User: How does a nanobody hold a surface where acidic side chains crowd around greasy ones, with lysines close by and stretches of backbone that also want partners? A greasy loop would leave the charges unanswered, and a highly charged one could waste the greasy patch. The target is ribonuclease HII from the Bacteroidota/Chlorobiota group, an enzyme that cuts the RNA strand of RNA-DNA hybrids.
Target sequence: MLICGIDEAGRGPLAGPVVAAAVIFESDYTIEGVKDSKVISRSKRKILFDKIINECVEYKICEIDNNEIDEINILRATMKAMMNCIKLLKLKPELYLIDGNYFKLESDFQNNLNYKTIIDGDATEFSISSASILAKVYRDDKMEEYDKVYPEYLFKNHKGYGTREHIKKIIDFGLSPIHRETFCGRYGKKKLCI
Starting nanobody: EVQLVESGGGLVQPGGSLRLSCAASGRTSSIFVMAWFRQAPGQEREFVAGINWSSGSTLYADSVRGRFTNSRDNSKNTLYLQMNSLRAEDTAVYYCAAKSRESRGGYIDPEAYLYWGQGTLVTVSS

Backbone model:
Amino acid sequence: MLICGIDEAGRGPLAGPVVAAAVIFESDYTIEGVKDSKVISRSKRKILFDKIINECVEYKICEIDNNEIDEINILRATMKAMMNCIKLLKLKPELYLIDGNYFKLESDFQNNLNYKTIIDGDATEFSISSASILAKVYRDDKMEEYDKVYPEYLFKNHKGYGTREHIKKIIDFGLSPIHRETFCGRYGKKKLCI
Amino acid sequence: EVQLVESGGGLVQPGGSLRLSCAASGRTSSIFVMAWFRQAPGQEREFVAGINWSSGSTLYADSVRGRFTNSRDNSKNTLYLQMNSLRAEDTAVYYCAAKSRESRGGYIDPEAYLYWGQGTLVTVSS
């Protein structure tokens, strides 16, 4: 029995993409450390990322950028990223396990999908925990790349989240091209950033 | 370090059966997954069936599910593919492949497999 776990990373940040991951395992498969990790180091998470990629049946990682997030909103962008992962999978698992309490796609596609939403599924379901690690590591690496392009914001430290450090940089420099304008209205505007 | 030798291909009528064998030798302790791929003329190699070498758990491409059975004999380090209810679209060169836990990519990705046999031709024709 093939099970696909699905999760996202990056719904809350002020900058950068939202990332979804889908990963297929056999129902009894596990990797030590994936399901039990509440707080793990970045280096441990990268090791688990490699193990998941090497030991899974199939995986997909899809992102939606900040401009599209502003256009269609974060909820719809997250659902679109998840839908894109599912559509790209070559195998058809018997069950999809999706983190959270809400899942809405195009009605025809969703009606043909055997899925369950699981609150805190990234802590309780191995396949969702695996997808969570894939999405998180992929997104963190993307934000480190953006740190090289826009070093004044220190994206490598806060990964785009609204920390005190990040908000101070927005006040000092305005919004970068990768900031989500619809999230940042209380802090600044792009038209003042040069 | 792992050598794979397929056998059992041939000509068969539609609805017929064949059994493919793949003998593994060398450093077989490194094998994580053994799989069958197939390639029809002008097509990409496609995943057919896989087996986790330690657990014996099997999985199948949708196109062969219910018709093909993947199995192993650990004492002989041999993978078998029992192919039943064969159809014309099953005509292809069938390859045995092996991957380790260190090979990047999942079961269905041919790029994840370091070791390949030379292939055995299966022809389904009346």
Numbering simply runs along each chain. What does the starting design do there?

Expert: No measurements enter here: the structures and the effects on binding are all computed predictions. In the starting model, the nanobody's CDR3 does most of the work. Its Arg101 forms a salt bridge with the target's Glu55 and hydrogen-bonds to Tyr29, while its Arg104 pairs with Asp50. Binder Tyr107 lies against Cys56 and Val57 and bonds to them backbone to backbone. Binder Ile108 covers Glu58, Lys90 and Leu91. From the other loops, Phe32 in CDR1 rests on Glu55 and Leu59 in CDR2 on Val57.

User: Take p.Leu59Glu in CDR2 with p.Glu102Leu and p.Tyr107Phe in CDR3. Do they turn this binder into a better or a worse one?

Expert: A much worse one, by prediction, so the starting design remains the current lead. Leu59 had touched Val57, Glu102 only grazed Asn54, and Tyr107 covered Cys56 and Val57. The model finds no reliable placement for the variant, so its new contacts are unknown. One plausible factor is that Glu59 brings a negative charge to a greasy contact on an acidic surface, but the three changes can't be separated.

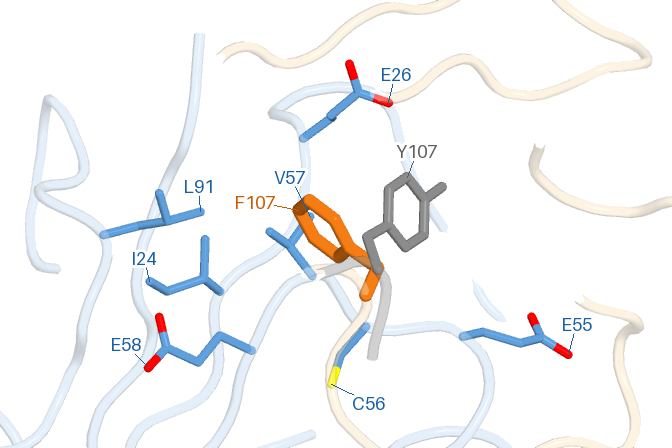
Close-up of p.Tyr107Phe laid onto the earlier design's pose, with the old side chain gray, the new one orange, and target residues including Glu55, Cys56 and Val57 blue. These views use one predicted model apiece and draw its polar contacts as dashes; the discussion ignores those that don't recur across predictions.

User: Gly105 sits in CDR3, just brushing the target's Ile53 and Asn54. Does p.Gly105Trp reduce the binder's affinity for the target?

Expert: Yes, the predicted loss is large, and Gly105 stays. This is a single change, so the result belongs to it alone. The model cannot settle where the variant sits. The likely problem is size: glycine has no side chain, and tryptophan has the bulkiest of all.

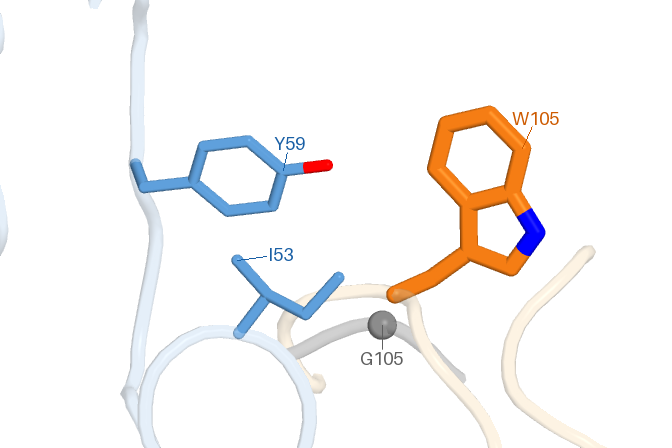
Close-up of p.Gly105Trp, with the target's Ile53 and Tyr59.

User: Now p.Thr58Asn in CDR2, with p.Tyr107Leu and p.Asp109Glu in CDR3. Is this variant a stronger or weaker binder than the current lead?

Expert: Stronger, according to the prediction, and all three changes carry forward. Leu107 keeps the backbone bonds to Cys56 and Val57 and still touches Val57, though no longer Cys56. Asp109 had no steady partner, whereas Glu109 forms a salt bridge with the target's Lys90, despite having Glu58's like charge nearby. Asn58 loses a slight contact with Glu26, and the unchanged Leu59 gains one with Leu2. The new salt bridge may well help, but the trial doesn't isolate it.

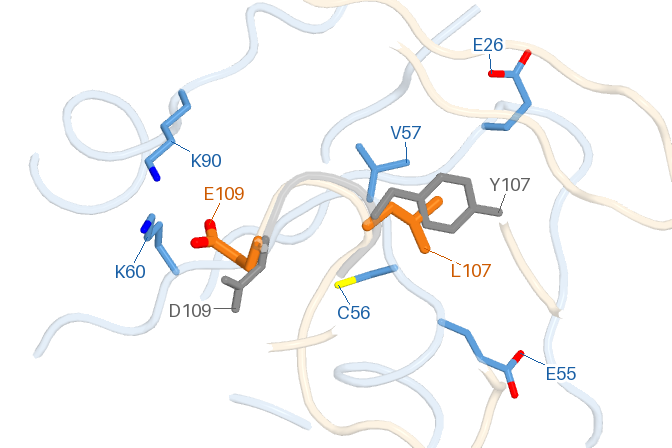
Close-up of p.Tyr107Leu and p.Asp109Glu, with target residues including Cys56, Val57 and Lys90.

User: Claim: p.Glu102Phe, p.Gly105Ala and p.Leu107Thr, all in CDR3, make a better binder than the current lead. Agree or disagree?

Expert: Disagree; the variant is predicted to bind far worse, and none of the three is kept. Glu102 and Gly105 made only slight contacts, while Leu107 touched Val57 and held the backbone bonds. No dependable pose emerges for the replacements. Thr107 offers less greasy surface to Val57, which may contribute, but the blame can't be divided.

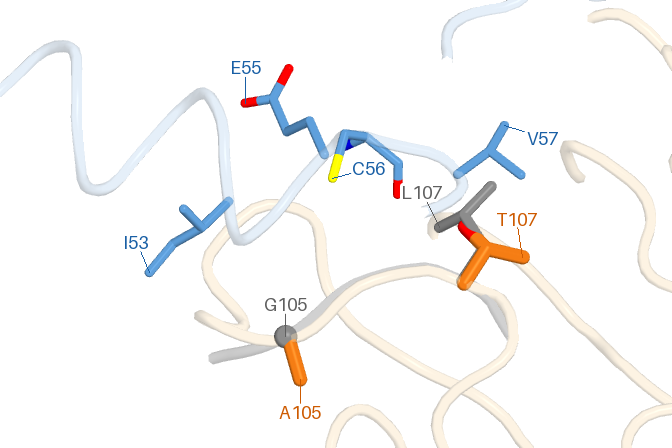
Close-up of p.Leu107Thr and p.Gly105Ala laid onto the earlier design's pose, with the target's Ile53, Glu55, Cys56 and Val57.

User: Consider p.Asn52Tyr in CDR2 with p.Ser103Thr and p.Gly106Leu in CDR3. Does this variant bind the target less well than the current lead?

Expert: Yes, much less well in the prediction, so the lead is unchanged. Asn52 and Ser103 had only light contact, with Tyr29 and Asn54 respectively. Gly106 had more at stake: a backbone-to-backbone hydrogen bond with Ile53. The variant has no trustworthy pose. A bulky leucine at 106 might disturb that close backbone contact, though the other two changes could matter too.

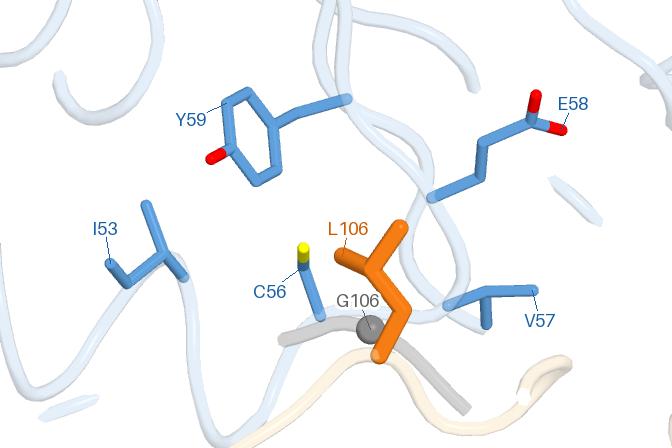
Close-up of p.Gly106Leu, with target residues including Ile53, Cys56 and Val57.

User: Back to position 105, with p.Gly105Leu alone. Does it turn the current lead into a better or a worse binder?

Expert: Worse, and by a wide margin in the prediction; glycine stays. The modelled nanobody shifts, leaving Leu105 with only a glancing contact to the target's Pro177. Arg101 loses its hydrogen bonds to Tyr29 and Asn54, and Gly106 loses its bond with Ile53. As with tryptophan, added bulk at 105 is the simplest explanation.

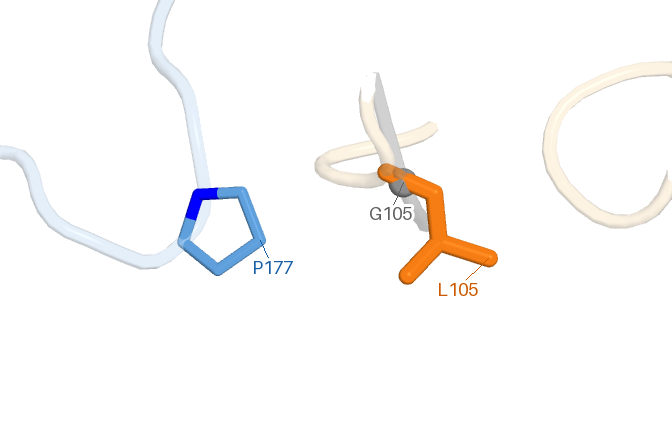
Close-up of p.Gly105Leu, with the old binder laid onto the new pose and the target's Pro177 shown.

User: Next come p.Arg101Ile, p.Gly105Arg and p.Ile108Tyr, all in CDR3. Do they reduce the binder's affinity for the target?

Expert: Yes, the predicted drop is large, and all three are set aside. The model moves the nanobody elsewhere: Ile101 lies on Lys190, Arg105 grazes Pro177, and Tyr108 meets Pro151 and Glu152. Gone are Arg101's salt bridge with Glu55 and Ile108's contacts with Glu58, Lys90 and Leu91. Isoleucine has no charge to offer Glu55, which probably hurts, but the trial cannot say how much.

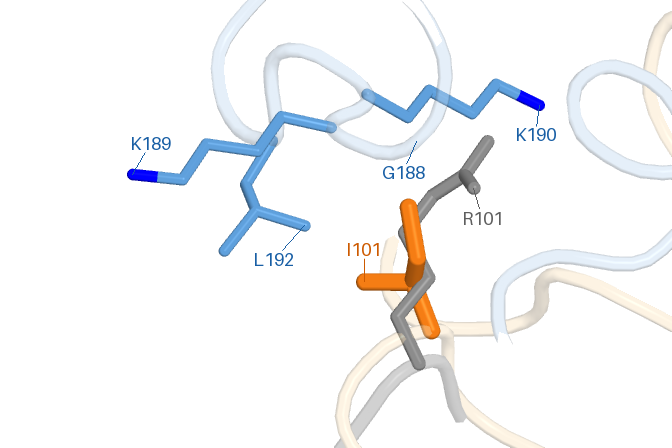
Close-up of p.Arg101Ile, with the old binder laid onto the new pose and the target's Gly188, Lys189, Lys190 and Leu192 shown.

User: What about p.Phe32Arg in CDR1 with p.Arg101Ala and p.Ser103Asp in CDR3? Is that variant stronger or weaker than the current lead?

Expert: Weaker, with a large predicted loss, so nothing carries over. Phe32 and Arg101 both met the target's Glu55, and Arg101 also bonded to Tyr29 and Asn54. The new pose is too uncertain to read. Alanine at 101 can't replace arginine's charge, a likely cost, although Arg32 introduces a positive charge of its own and the effects remain entangled.

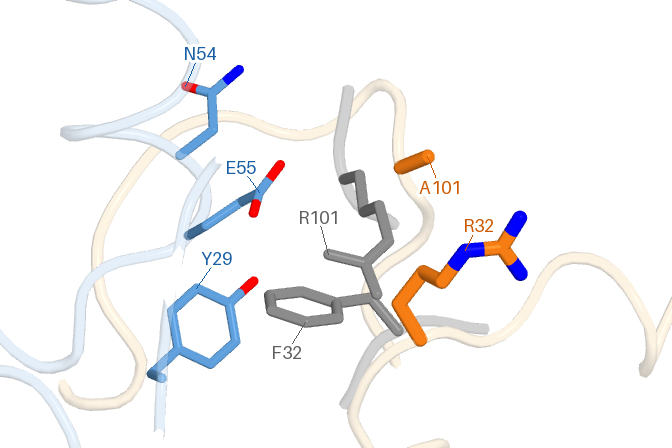
Close-up of p.Arg101Ala and p.Phe32Arg laid onto the earlier design's pose, with the target's Tyr29, Asn54 and Glu55.

User: Claim: p.Arg104Gln, a single change in CDR3, gives a better binder than the current lead. Agree or disagree?

Expert: Disagree; it is predicted to bind worse, a clear loss but not a collapse, and Arg104 stays. Gln104 still touches Ile53 but loses the salt bridge with the target's Asp50. Elsewhere, binder Asp62 gains a hydrogen bond to the backbone of Lys92, and Gly105's backbone gains one to Asn54. These gains evidently don't make up the difference, and the lost charge pairing is the likeliest reason.

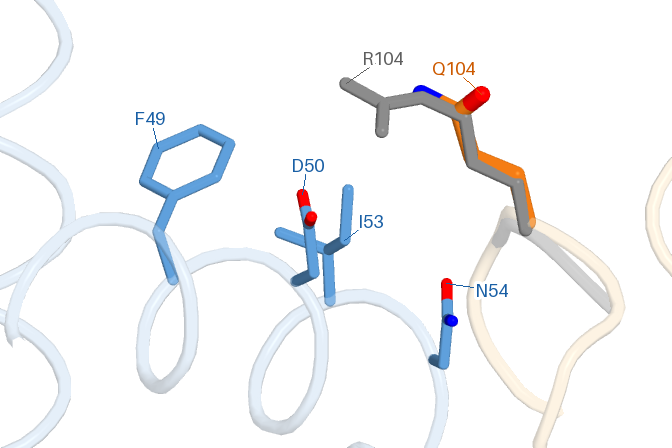
Close-up of p.Arg104Gln, with the target's Phe49, Asp50, Ile53 and Asn54.

User: Ser103 sits in CDR3 with only a light touch on the target's Asn54. Does the p.Ser103Asp variant bind less well than the current lead?

Expert: No, it is predicted to bind about as well, and Ser103 is retained. Asp103 makes the same light contact with Asn54. Around it, Gly105's backbone gains a hydrogen bond to Asn54, while Arg104 loses its contact with Ile53. A position with so little contact probably has little influence on binding.

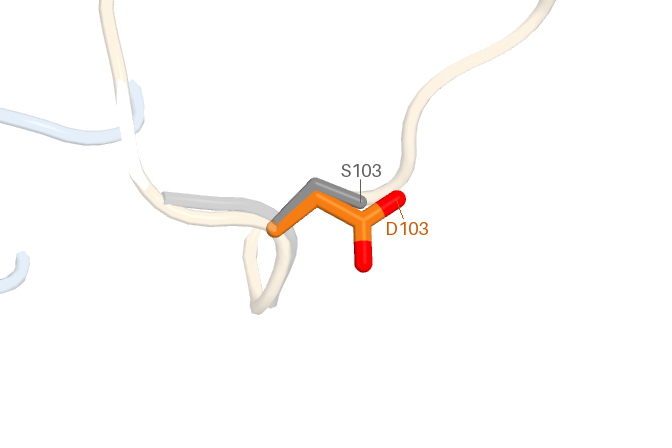
Close-up of p.Ser103Asp, where no target residue lies close enough to be drawn.

User: Position 107 now holds leucine. Does p.Leu107Arg turn the current lead into a better or a worse binder?

Expert: A better one, the model predicts, and Arg107 joins the lead. It keeps the backbone bonds to Cys56 and Val57 and lies against both residues. Its side chain also forms a salt bridge with the target's Glu26 and a hydrogen bond to the backbone of Glu55. Gly105's backbone gains a bond to Asn54, while Arg104 gives up its contact with Ile53. Adding a positive charge beside an acid is the natural explanation, and here the change stands alone.

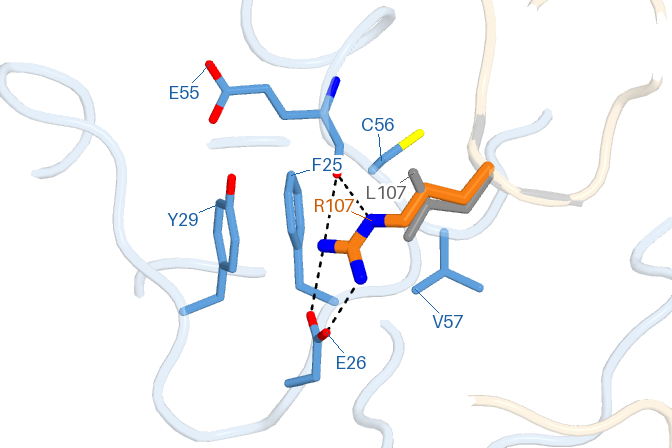
Close-up of p.Leu107Arg, with target residues including Glu26, Glu55, Cys56 and Val57.

User: Now p.Phe32Thr in CDR1 with p.Gly105Ser and p.Gly106Tyr in CDR3. Do these reduce the binder's affinity for the target?

Expert: Yes, substantially, by prediction; the lead keeps all three original residues. Phe32 rested on Glu55, and the two glycines made backbone bonds to Asn54 and Ile53. The model gives no firm placement for their replacements. Side chains added at both glycines may crowd that contact, but losing Phe32 could also contribute.

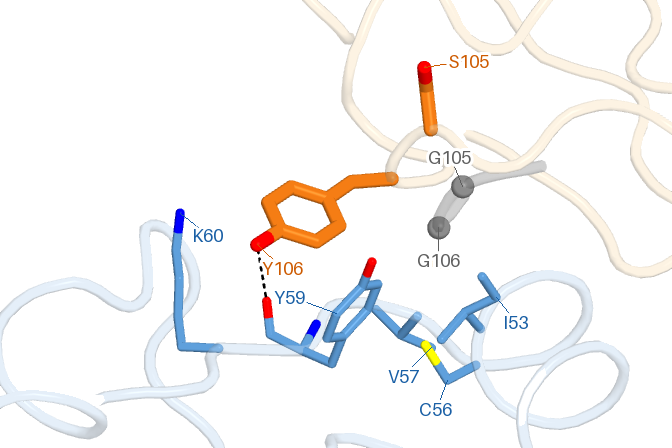
Close-up of p.Gly106Tyr and p.Gly105Ser, with target residues including Ile53, Cys56 and Val57.

User: Take p.Gly106Ser, p.Ile108Ser and p.Glu109Pro, all in CDR3. Is this variant stronger or weaker than the current lead?

Expert: Weaker, and the predicted gap is large, so all three are dropped. Gly106 bonded to Ile53, Ile108 covered Glu58, Lys90 and Leu91 while pairing with Val57's backbone, and Glu109 held Lys90. The variant's pose is unresolved. Proline has no charge for Lys90, one probable cost among several that can't be told apart.

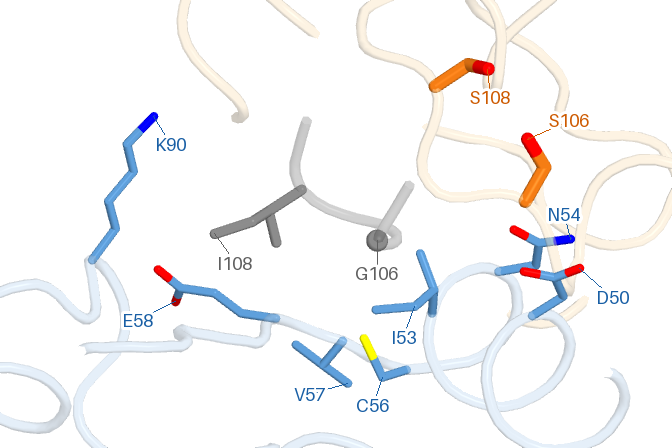
Close-up of p.Ile108Ser and p.Gly106Ser laid onto the earlier design's pose, with target residues including Ile53, Val57, Glu58 and Lys90.

User: Claim: p.Leu59Asp in CDR2, with p.Gly105Thr and p.Glu109Ser in CDR3, makes a better binder than the current lead. Agree or disagree?

Expert: Disagree; the prediction is far worse binding, and the lead stands. Asp59 still touches Leu2 and Val57 but loses Leu91. Thr105 lacks glycine's backbone bond to Asn54, and Ser109 has no steady contact where Glu109 held Lys90. Ser103 and Arg104 gain backbone bonds to Asn54, and Asp62 gains contact with Lys92, without rescuing the score of the whole. The missing Lys90 salt bridge is a reasonable suspect, not a proven one.

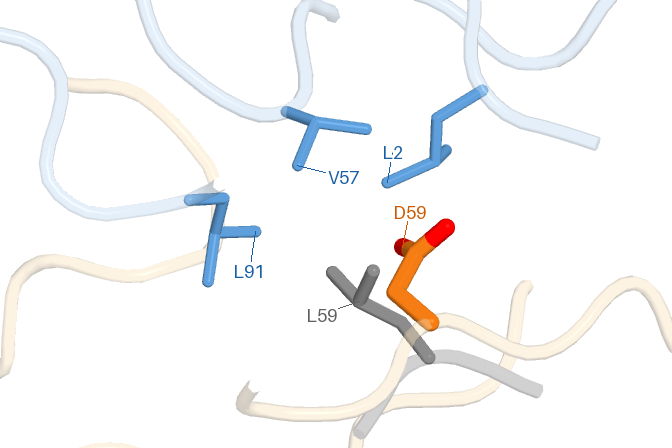
Close-up of p.Leu59Asp, with the target's Leu2, Val57 and Leu91.

User: Then p.Phe32Leu in CDR1 with p.Lys99Gly and p.Gly106Ser in CDR3. Does this variant bind less well than the current lead?

Expert: Yes, far less well in the prediction, and none is adopted. Phe32 lay on Glu55, Lys99's side chain bonded to the backbone of Asn54, and Gly106 paired with Ile53. No usable pose replaces that picture. Glycine at 99 has no side chain with which to make the lysine's bond, a likely loss, but the shares of the three remain unknown.

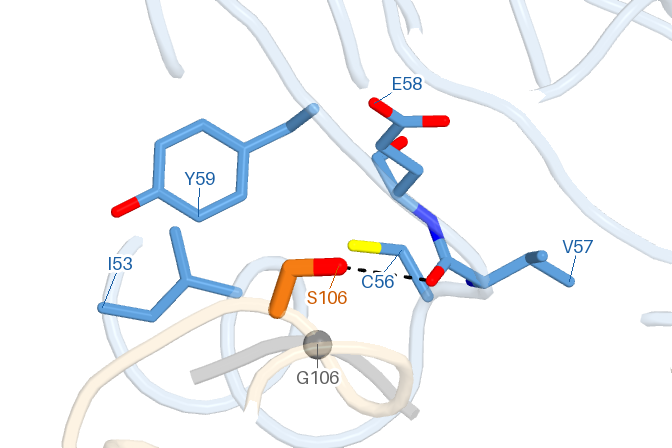
Close-up of p.Gly106Ser, with target residues including Ile53, Cys56 and Val57.

User: Position 105 once more, with p.Gly105Asp alone. Does it turn the current lead into a better or a worse binder?

Expert: A much worse one, by prediction, so Gly105 remains. Its backbone had bonded to the target's Asn54, and the model offers no reliable view of what Asp105 does instead. Aspartate adds both bulk and a negative charge near an acidic surface; the contacts cannot show which matters more.

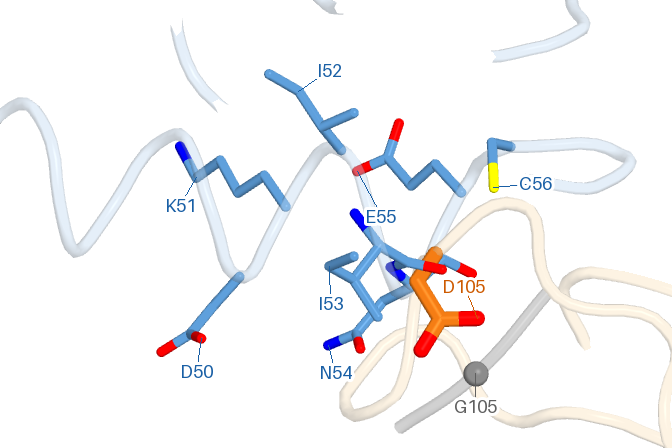
Close-up of p.Gly105Asp laid onto the earlier design's pose, with target residues including Asp50, Ile53, Asn54 and Glu55.

User: Which design leads after all these trials?

Expert: The one carrying p.Thr58Asn, p.Tyr107Arg and p.Asp109Glu relative to the start. It is predicted to bind far better than the starting design, with a confidently modelled interface.
Final design: EVQLVESGGGLVQPGGSLRLSCAASGRTSSIFVMAWFRQAPGQEREFVAGINWSSGSNLYADSVRGRFTNSRDNSKNTLYLQMNSLRAEDTAVYYCAAKSRESRGGRIEPEAYLYWGQGTLVTVSS

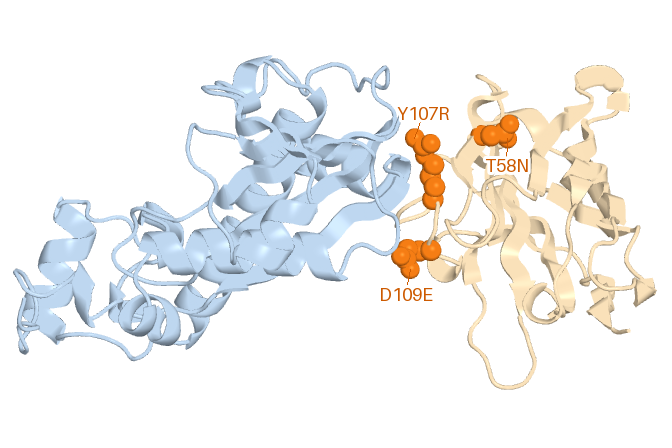
The whole final complex, with the target pale blue, the binder pale orange, and the side chains that differ from the start shown as orange spheres.

User: So what does this target want from a binder?

Expert: The predictions favor positive charge facing its acids. Arg107 serves Glu26 and beat leucine on its own; Arg104 serves Asp50 and lost ground as glutamine. Arg101 appears to do the same for Glu55, though it was only replaced alongside other residues. At 109, a glutamate that reaches Lys90 looks useful, again from combined changes only.

They also favor glycine at 105. Every replacement there coincided with a large predicted loss, and tryptophan, leucine and aspartate each did so alone. Gly106 looks similarly worth keeping, but was never tested by itself. Greasy side chains suit positions 59 and 108, near Val57 and Leu91, and Phe32 suits Glu55's surroundings; that advice too rests on combined changes. Position 103 is more forgiving, since aspartate alone made little difference.

What to avoid, then, is bulk at 105, loss of the arginine at 104 and, more tentatively, acids at 59 or disruption of the CDR3 backbone that pairs with residues 53 to 57 of the target.